# Mutations in a nanobody against a halobacterial Amphi-Trp protein

The starting design was a nanobody that sat against an Amphi-Trp domain-containing protein from Halobacteria, mainly through its CDR2 and CDR3 loops. All structures and binding effects described here were inferred by computation, not observed in experiments.

Target sequence: MVEDRTTDGKRIAQLLSSEVSSREDSGLDGLEVVNADADVEPSADGELAYEIAFREDGDETTDGDDGDAVLAEVYVHDERVRVEFRERVDAAADAAEEVGLRVRPKAVRPPRTLVFVEDGAEVKRATDVFVAVL

Starting nanobody: QVQLVESGGALVQPGGSLRLSCAASGRTSSIFRMRWYRQAPGKEREWVAYIDFILPFTLYEDSVKGRFTISRDDARNTVYLQMNSLKPEDTAVYYCAAGARYGGRRVTYWGQGTQVTVSS

Predicted structure:
Amino acid sequence: MVEDRTTDGKRIAQLLSSEVSSREDSGLDGLEVVNADADVEPSADGELAYEIAFREDGDETTDGDDGDAVLAEVYVHDERVRVEFRERVDAAADAAEEVGLRVRPKAVRPPRTLVFVEDGAEVKRATDVFVAVL
Amino acid sequence: QVQLVESGGALVQPGGSLRLSCAASGRTSSIFRMRWYRQAPGKEREWVAYIDFILPFTLYEDSVKGRFTISRDDARNTVYLQMNSLKPEDTAVYYCAAGARYGGRRVTYWGQGTQVTVSS
Repeated sequence: MVEDRTTDGKRIAQLLSSEVSSREDSGLDGLEVVNADADVEPSADGELAYEIAFREDGDETTDGDDGDAVLAEVYVHDERVRVEFRERVDAAADAAEEVGLRVRPKAVRPPRTLVFVEDGAEVKRATDVFVAVL
Repeated sequence: QVQLVESGGALVQPGGSLRLSCAASGRTSSIFRMRWYRQAPGKEREWVAYIDFILPFTLYEDSVKGRFTISRDDARNTVYLQMNSLKPEDTAVYYCAAGARYGGRRVTYWGQGTQVTVSS
């Protein structure tokens, strides 16, 4: 797949979901994309496009609606994606900084880590953050 | 398990059109993407078109963009490749491939291929 340098938030989210779902050699088998909104339209405040959840062991196929813990929520903005980690928040912050992505803490209870994906070229680095937090 | 069967390959003249089908059977709900590849004699297999099922979108290799269209019929568990304005360099065996989940792993299933020949 040719690296896409788009800044369109929906396109970035599509590329990210594709990477998380398709890579066989990185441990991402333990994650799945769930609750995807195919009709999502970006907004200034961000709209939830999908969630990335931990997959249950031994399950051949599961919708992630009652057995899977949500690792992160993925929001689409007009010109970026915001990945909001609900689990592994310290590891996500460390990994994102290591690969050069913009990171912010979210001061809520329990705390969350925000990682931004600001063009298609950053999608591979964002995927490496998911690998690192496993 | 997933089984894939391609069909629709034929001999056509330059400028003609064909529609290839890739019918999936078995655990088709585990499929999260479908791709078309092609392999010309003496060349490596190359990617042609791609359709993602999760946050749906399509992609095309540059040499086929604007001429080929990948589409999906969920009701028939079938993916199509509409090929227009065919050229002799499109001659190849065309394969579909499915990315699917199996036992907590991601695996690729391949069809057996269908021959497309573009010749006067």

Residues are numbered sequentially along each chain, not by an antibody scheme. In CDR2, binder Phe57 lay on a target helix at Gln14, Leu15 and Ser18, while binder Ile54, Leu55 and Pro56 covered a patch including target Val33, Ala38 and Tyr50. From CDR1, binder Phe32 and Arg33 met target Ser21 and Ser22. In CDR3, binder Arg106 hydrogen-bonded to the target backbone at Val20, Ser21, Leu28 and Leu31.

1. The first mutation, p.Gly99Leu, was predicted to strengthen binding and became the running best. Glycine at this CDR3 position had made no steady contact, and leucine only grazed target Ser22. Binder Asp52 gained a hydrogen bond to target Ser18, while some other contacts were lost. Leucine allows fewer backbone shapes than glycine, so it may have helped by steadying the loop.

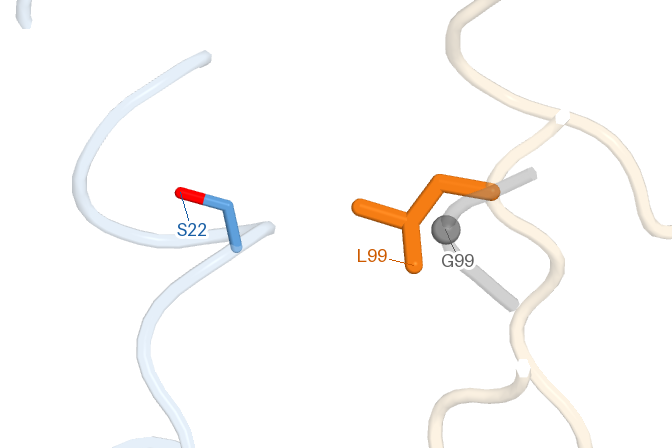
The p.Gly99Leu site beside target Ser22, with the old side chain gray, the new one orange and target residues blue. Throughout, dashed lines are the polar contacts of just the one model drawn; the description keeps to bonds found in a majority of the models.

2. With p.Gly103Arg, the design ranked lower, and the running best stayed. The CDR3 glycine had brushed target Arg55, whereas arginine found no lasting partner, and binder Asp52 lost its bond to target Ser18. Positive charge near a target arginine might have been unwelcome in this pose, but the contacts did not establish a cause.

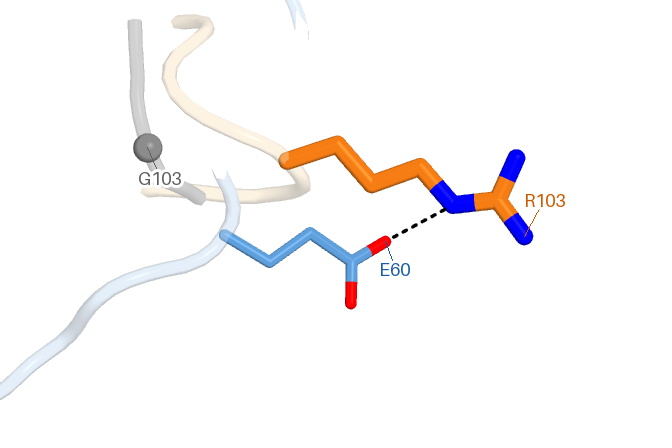
The p.Gly103Arg site with target Glu60, the old binder laid onto the new pose.

3. The p.Pro56Lys variant was expected to be a far weaker binder and was dropped. Proline had rested against target Ala38, with its backbone hydrogen-bonded to target Gln14. The variant could not be placed reliably, so its contacts were unknown. A long, charged side chain plausibly suited this small nonpolar spot poorly.

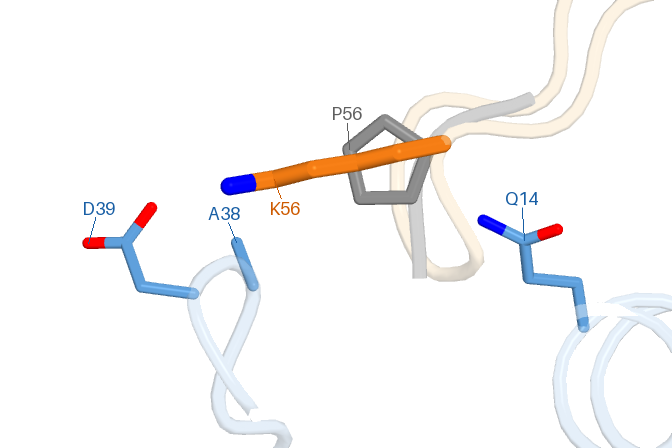
The p.Pro56Lys variant laid onto the earlier pose, with target Gln14, Ala38 and Asp39.

4. Next came p.Ile54Leu + p.Gly103Arg, which ranked lower than the running best and was set aside. Leucine lay against target Val33 as isoleucine had, and binder Arg103 only skimmed target Gly58. In CDR1, binder Phe32 came off target Ser21 and Ser22, and binder Arg33 lost a hydrogen bond to target Ser18. Those losses may have outweighed the contacts gained by binder Arg35 and Arg106.

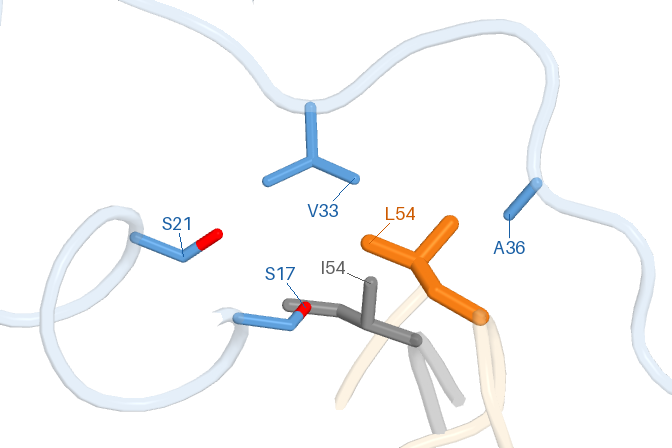
The p.Ile54Leu site among target Ser17, Ser21, Val33 and Ala36.

5. The pair p.Arg33Ala + p.Pro56Ile ranked higher and was carried forward. Alanine gave up arginine's hydrogen bonds to target Ser18 and Ser22. Isoleucine kept the contact with target Ala38 but not the backbone bond to target Gln14. CDR2 appeared to resettle: binder Tyr50 gained packing against target Ser18, binder Leu59 met target Leu15, and the backbone of binder Thr58 bonded to target Arg11, although binder Ile54 eased off target Val33. A better fit along the helix could explain the gain, but neither mutation was tested alone.

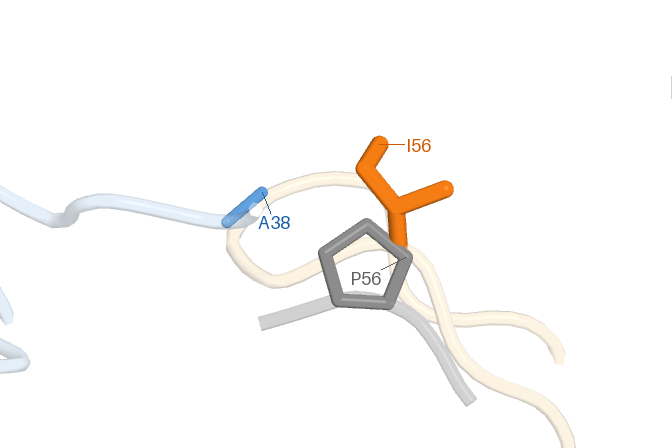
The p.Pro56Ile site beside target Ala38.

6. On this background, p.Ile54Leu + p.Gly103Arg was predicted to strengthen binding, and both mutations joined the running best. Isoleucine had been only loosely in touch with the target, and leucine, which branches farther from the backbone, restored packing against target Val33. Binder Arg103 had no steady partner, while binder Phe57 gained contact with target Ser18 and binder Asp62 with target Met1. The same pair had ranked lower in round 4, perhaps because there had then been no gap for leucine to fill.

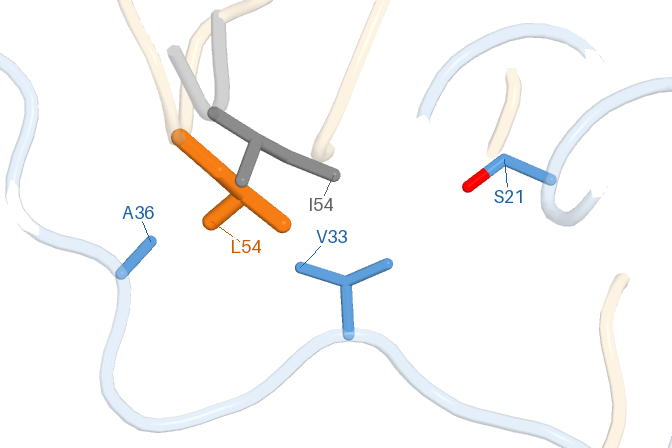
The p.Ile54Leu site with target Ser21, Val33 and Ala36.

7. Introducing p.Phe57Asn + p.Leu99Asn gave a design that ranked far lower and was not kept. Binder Asn57 hydrogen-bonded to target Arg11 and Ser18 and still touched target Gln14, while binder Asn99 had no steady contact. Binder Ile56, Thr58 and Leu59 lost their holds on target Ala38, Arg11 and Leu15, respectively. Polar groups must shed water to form such bonds, so the new ones may not have repaid the lost packing. The two mutations' effects could not be separated.

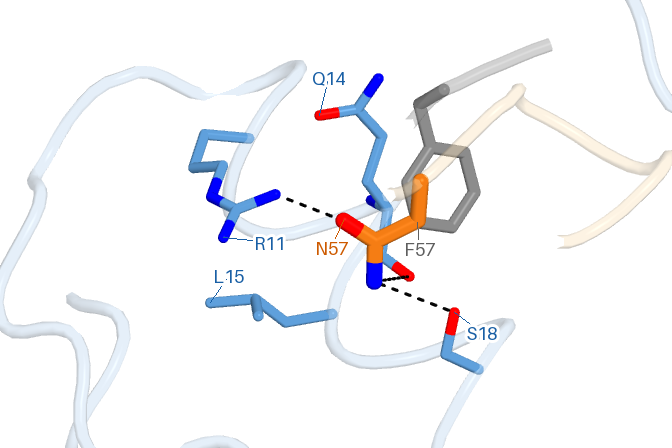
The p.Phe57Asn site with target Arg11, Gln14, Leu15 and Ser18.

8. The combination p.Leu54Ile + p.Arg101His was predicted to weaken binding greatly, leaving the running best unchanged. Isoleucine again made only glancing contact with target Val33. Binder Arg101 had formed a salt bridge with target Glu32 and hydrogen bonds to the backbone of target Asp29 and Leu31, whereas histidine turned to target Arg55. From this round alone, either change could have been responsible.

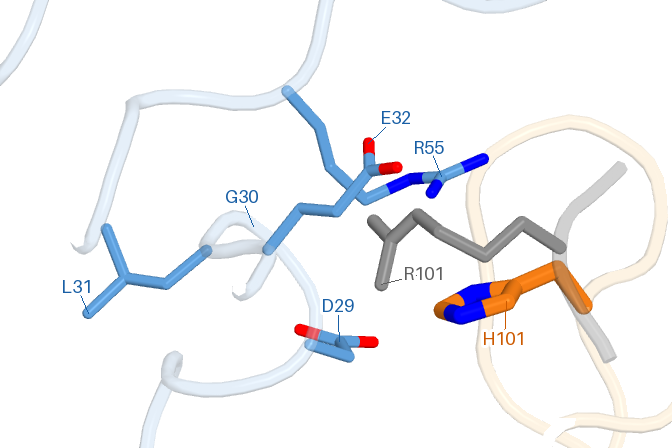
The p.Arg101His site with target Asp29, Gly30, Leu31, Glu32 and Arg55.

9. The p.Arg106Lys variant was expected to be a weaker binder and was discarded. Arginine had bonded to the backbone of target Ser21 and Arg23, at the end of the helix, and formed a salt bridge with target Glu24. Lysine reached additional backbone groups but lost that bridge. Arginine's broad, flat tip may serve both kinds of partner better, since keeping the charge was not enough.

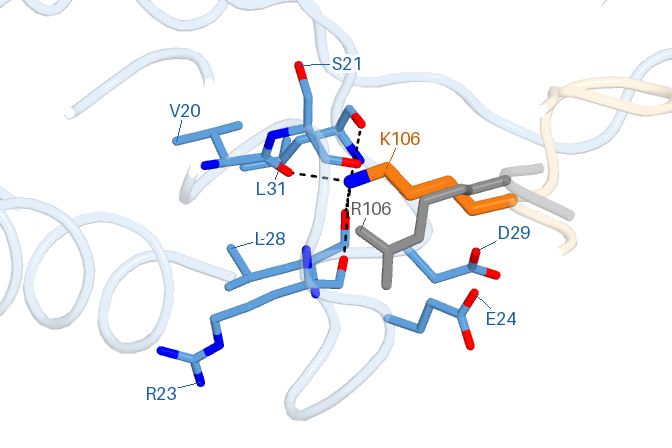
The p.Arg106Lys site with target residues including Ser21, Arg23, Glu24 and Asp29.

10. With p.Leu55Asn + p.Arg106Gly, the design ranked far lower, and neither mutation was kept. Binder Leu55 had nestled against target Ala36 and Tyr50, and binder Arg106 had held the end of the helix. No dependable pose emerged for the variant. Removing a nonpolar contact from CDR2 and a charged anchor from CDR3 probably loosened both loops, though their shares were unknown.

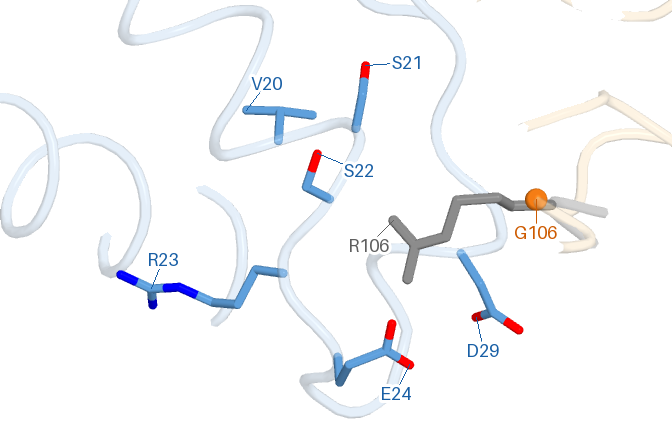
The p.Arg106Gly site, with the variant laid onto the earlier pose, beside target Val20 through Glu24 and Asp29.

11. The mutation p.Tyr50Asn was predicted to weaken binding sharply and was rejected. The binder's tyrosine had leaned on target Ser18, which the shorter asparagine hardly reached. Binder Asp62 also lost its contact with target Met1. The ring's bulk seemed to be needed to fill the space against the helix.

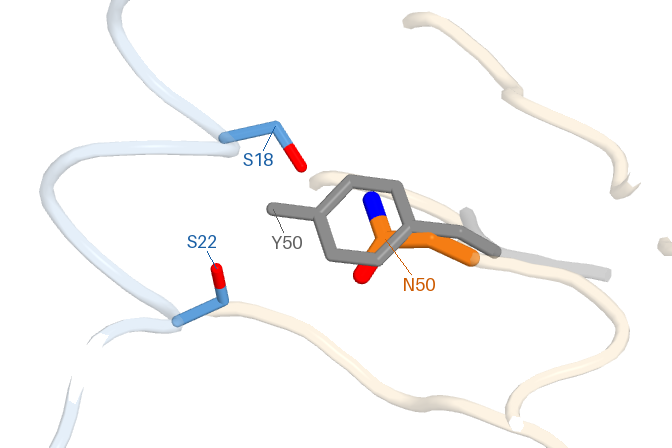
The p.Tyr50Asn site with target Ser18 and Ser22.

12. On its own, p.Arg101His ranked higher and became the running best. Histidine stayed against target Glu32 without arginine's salt bridge or bonds to the backbone, and binder Arg35 gained a hydrogen bond to target Ser22. These contacts did not clearly explain the gain. However, this design differed from the round 8 variant only in having leucine at binder position 54, which pointed to isoleucine as the cause of that earlier fall.

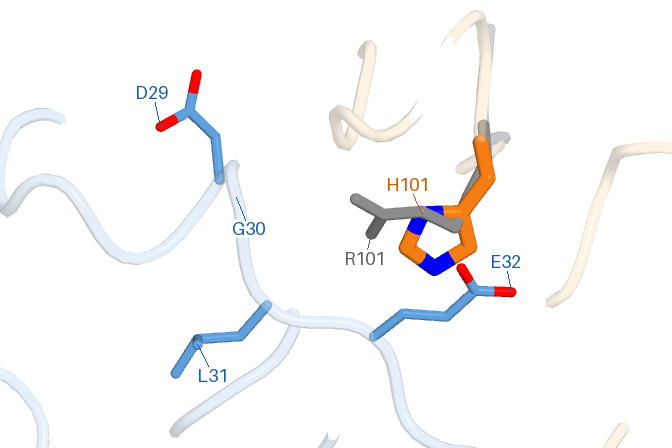
The p.Arg101His site with target Asp29, Gly30, Leu31 and Glu32.

13. The design carrying p.Leu54Met + p.Arg106Thr was expected to be a weaker binder and went no further. Methionine still met target Val33. Threonine kept the packing and the backbone-to-backbone bond with target Asp29, but lost the bonds to target Ser21 and Arg23 and the bridge to target Glu24. That loss was the more visible explanation, though methionine may have contributed.

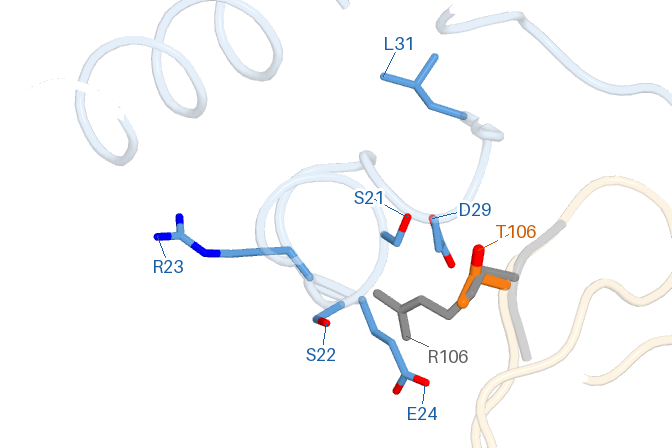
The p.Arg106Thr site with target Ser21 through Glu24, Asp29 and Leu31.

14. Together, p.Tyr50Phe + p.Thr58Ser ranked lower, so the running best stood. Phenylalanine still rested on target Ser18, and serine kept the backbone bond to target Arg11, but binder Arg35 lost its bond to target Ser22. The missing hydroxyl or methyl group may have helped position its neighbors, although the contacts did not show which mattered.

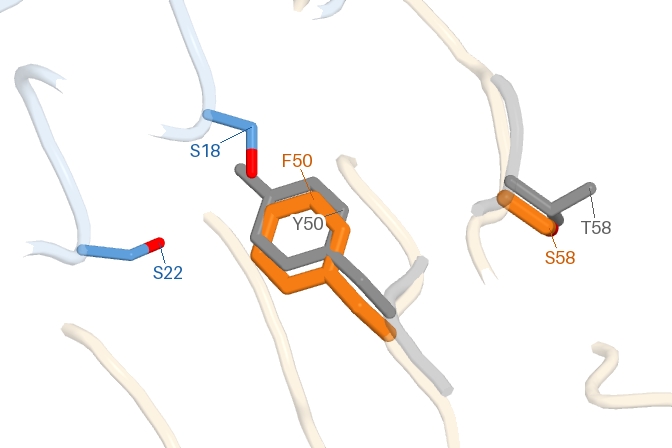
The p.Tyr50Phe + p.Thr58Ser sites with target Ser18 and Ser22.

15. A large loss of binding was predicted for p.Phe57Leu, which was not adopted. Phenylalanine had covered target Gln14 and Ser18, and the leucine variant had no trustworthy placement. Since leucine is also nonpolar, this suggested that the helix favored the size and flat face of a ring, consistent with the asparagine variant in round 7.

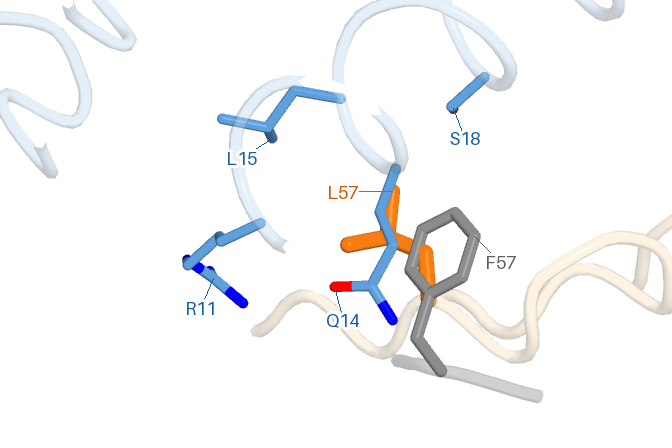
The p.Phe57Leu variant laid onto the earlier pose, with target Arg11, Gln14, Leu15 and Ser18.

16. The pair p.Arg35Tyr + p.Thr108Tyr ranked far lower and was left behind. Binder Tyr35 kept a hydrogen bond to target Ser22. Where threonine had only brushed target Glu24, binder Tyr108 pressed against it and bonded to the backbone of target Ser22. Meanwhile, binder Arg106 lost its bridge to target Glu24 and its backbone bond with target Asp29. One or both rings may have disturbed that anchor.

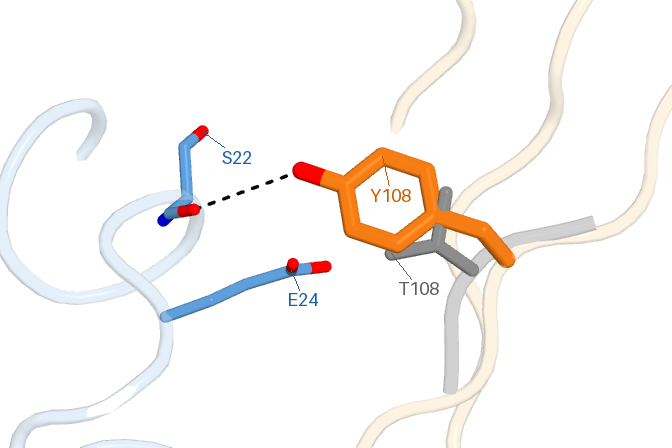
The p.Thr108Tyr site with target Ser22 and Glu24.

17. With p.Thr108Arg, predicted binding was about unchanged, and the running best kept its threonine. Arginine turned a faint contact with target Glu24 into packing and a salt bridge, and bonded to the backbone of target Ser22. The cost of dehydrating and ordering a long side chain may have cancelled those gains.

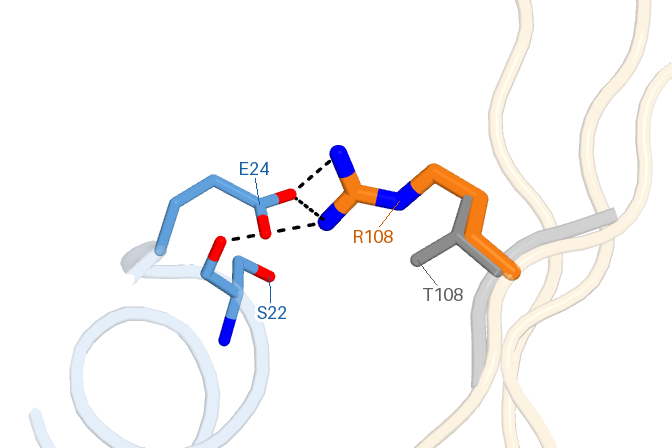
The p.Thr108Arg site with target Ser22 and Glu24.

The overall best was the design from round 12, which was expected to be a far stronger binder than the start and had a confidently predicted interface. It carried p.Arg33Ala + p.Ile54Leu + p.Pro56Ile + p.Gly99Leu + p.Arg101His + p.Gly103Arg.

Final nanobody: QVQLVESGGALVQPGGSLRLSCAASGRTSSIFAMRWYRQAPGKEREWVAYIDFLLIFTLYEDSVKGRFTISRDDARNTVYLQMNSLKPEDTAVYYCAALAHYRGRRVTYWGQGTQVTVSS

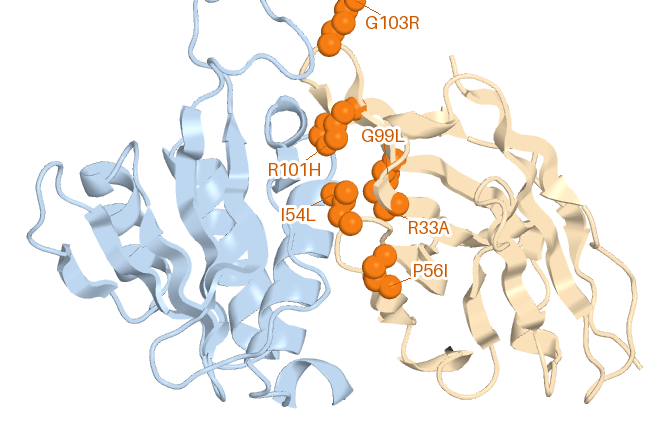
The whole final complex, with the target pale blue, the binder pale orange and side chains that differ from the start as orange spheres.

Against this target, the predictions favored a largely nonpolar CDR2. Binder Tyr50 and Phe57 supplied rings for the helix around target Gln14 and Ser18, while binder Leu54, Leu55 and Ile56 covered target Val33, Ala36, Ala38 and Tyr50. Shape mattered as well, with leucine preferred to isoleucine at binder position 54 in the final background.

In CDR3, the predictions favored arginine at binder position 106, where it reached both the backbone at the helix end and target Glu24. They also preferred binder Leu99 to glycine beside target Ser22, and binder His101 to arginine against target Glu32. Binder Ala33 and Arg103 were accepted only alongside other mutations, so no benefit could be assigned to either.

The predictions argued against shrinking the rings at binder positions 50 and 57, placing lysine at 56, and replacing or crowding binder Arg106. Extra hydrogen bonds and salt bridges did not reliably improve predicted binding, and the favored designs kept close CDR2 packing together with that arginine anchor.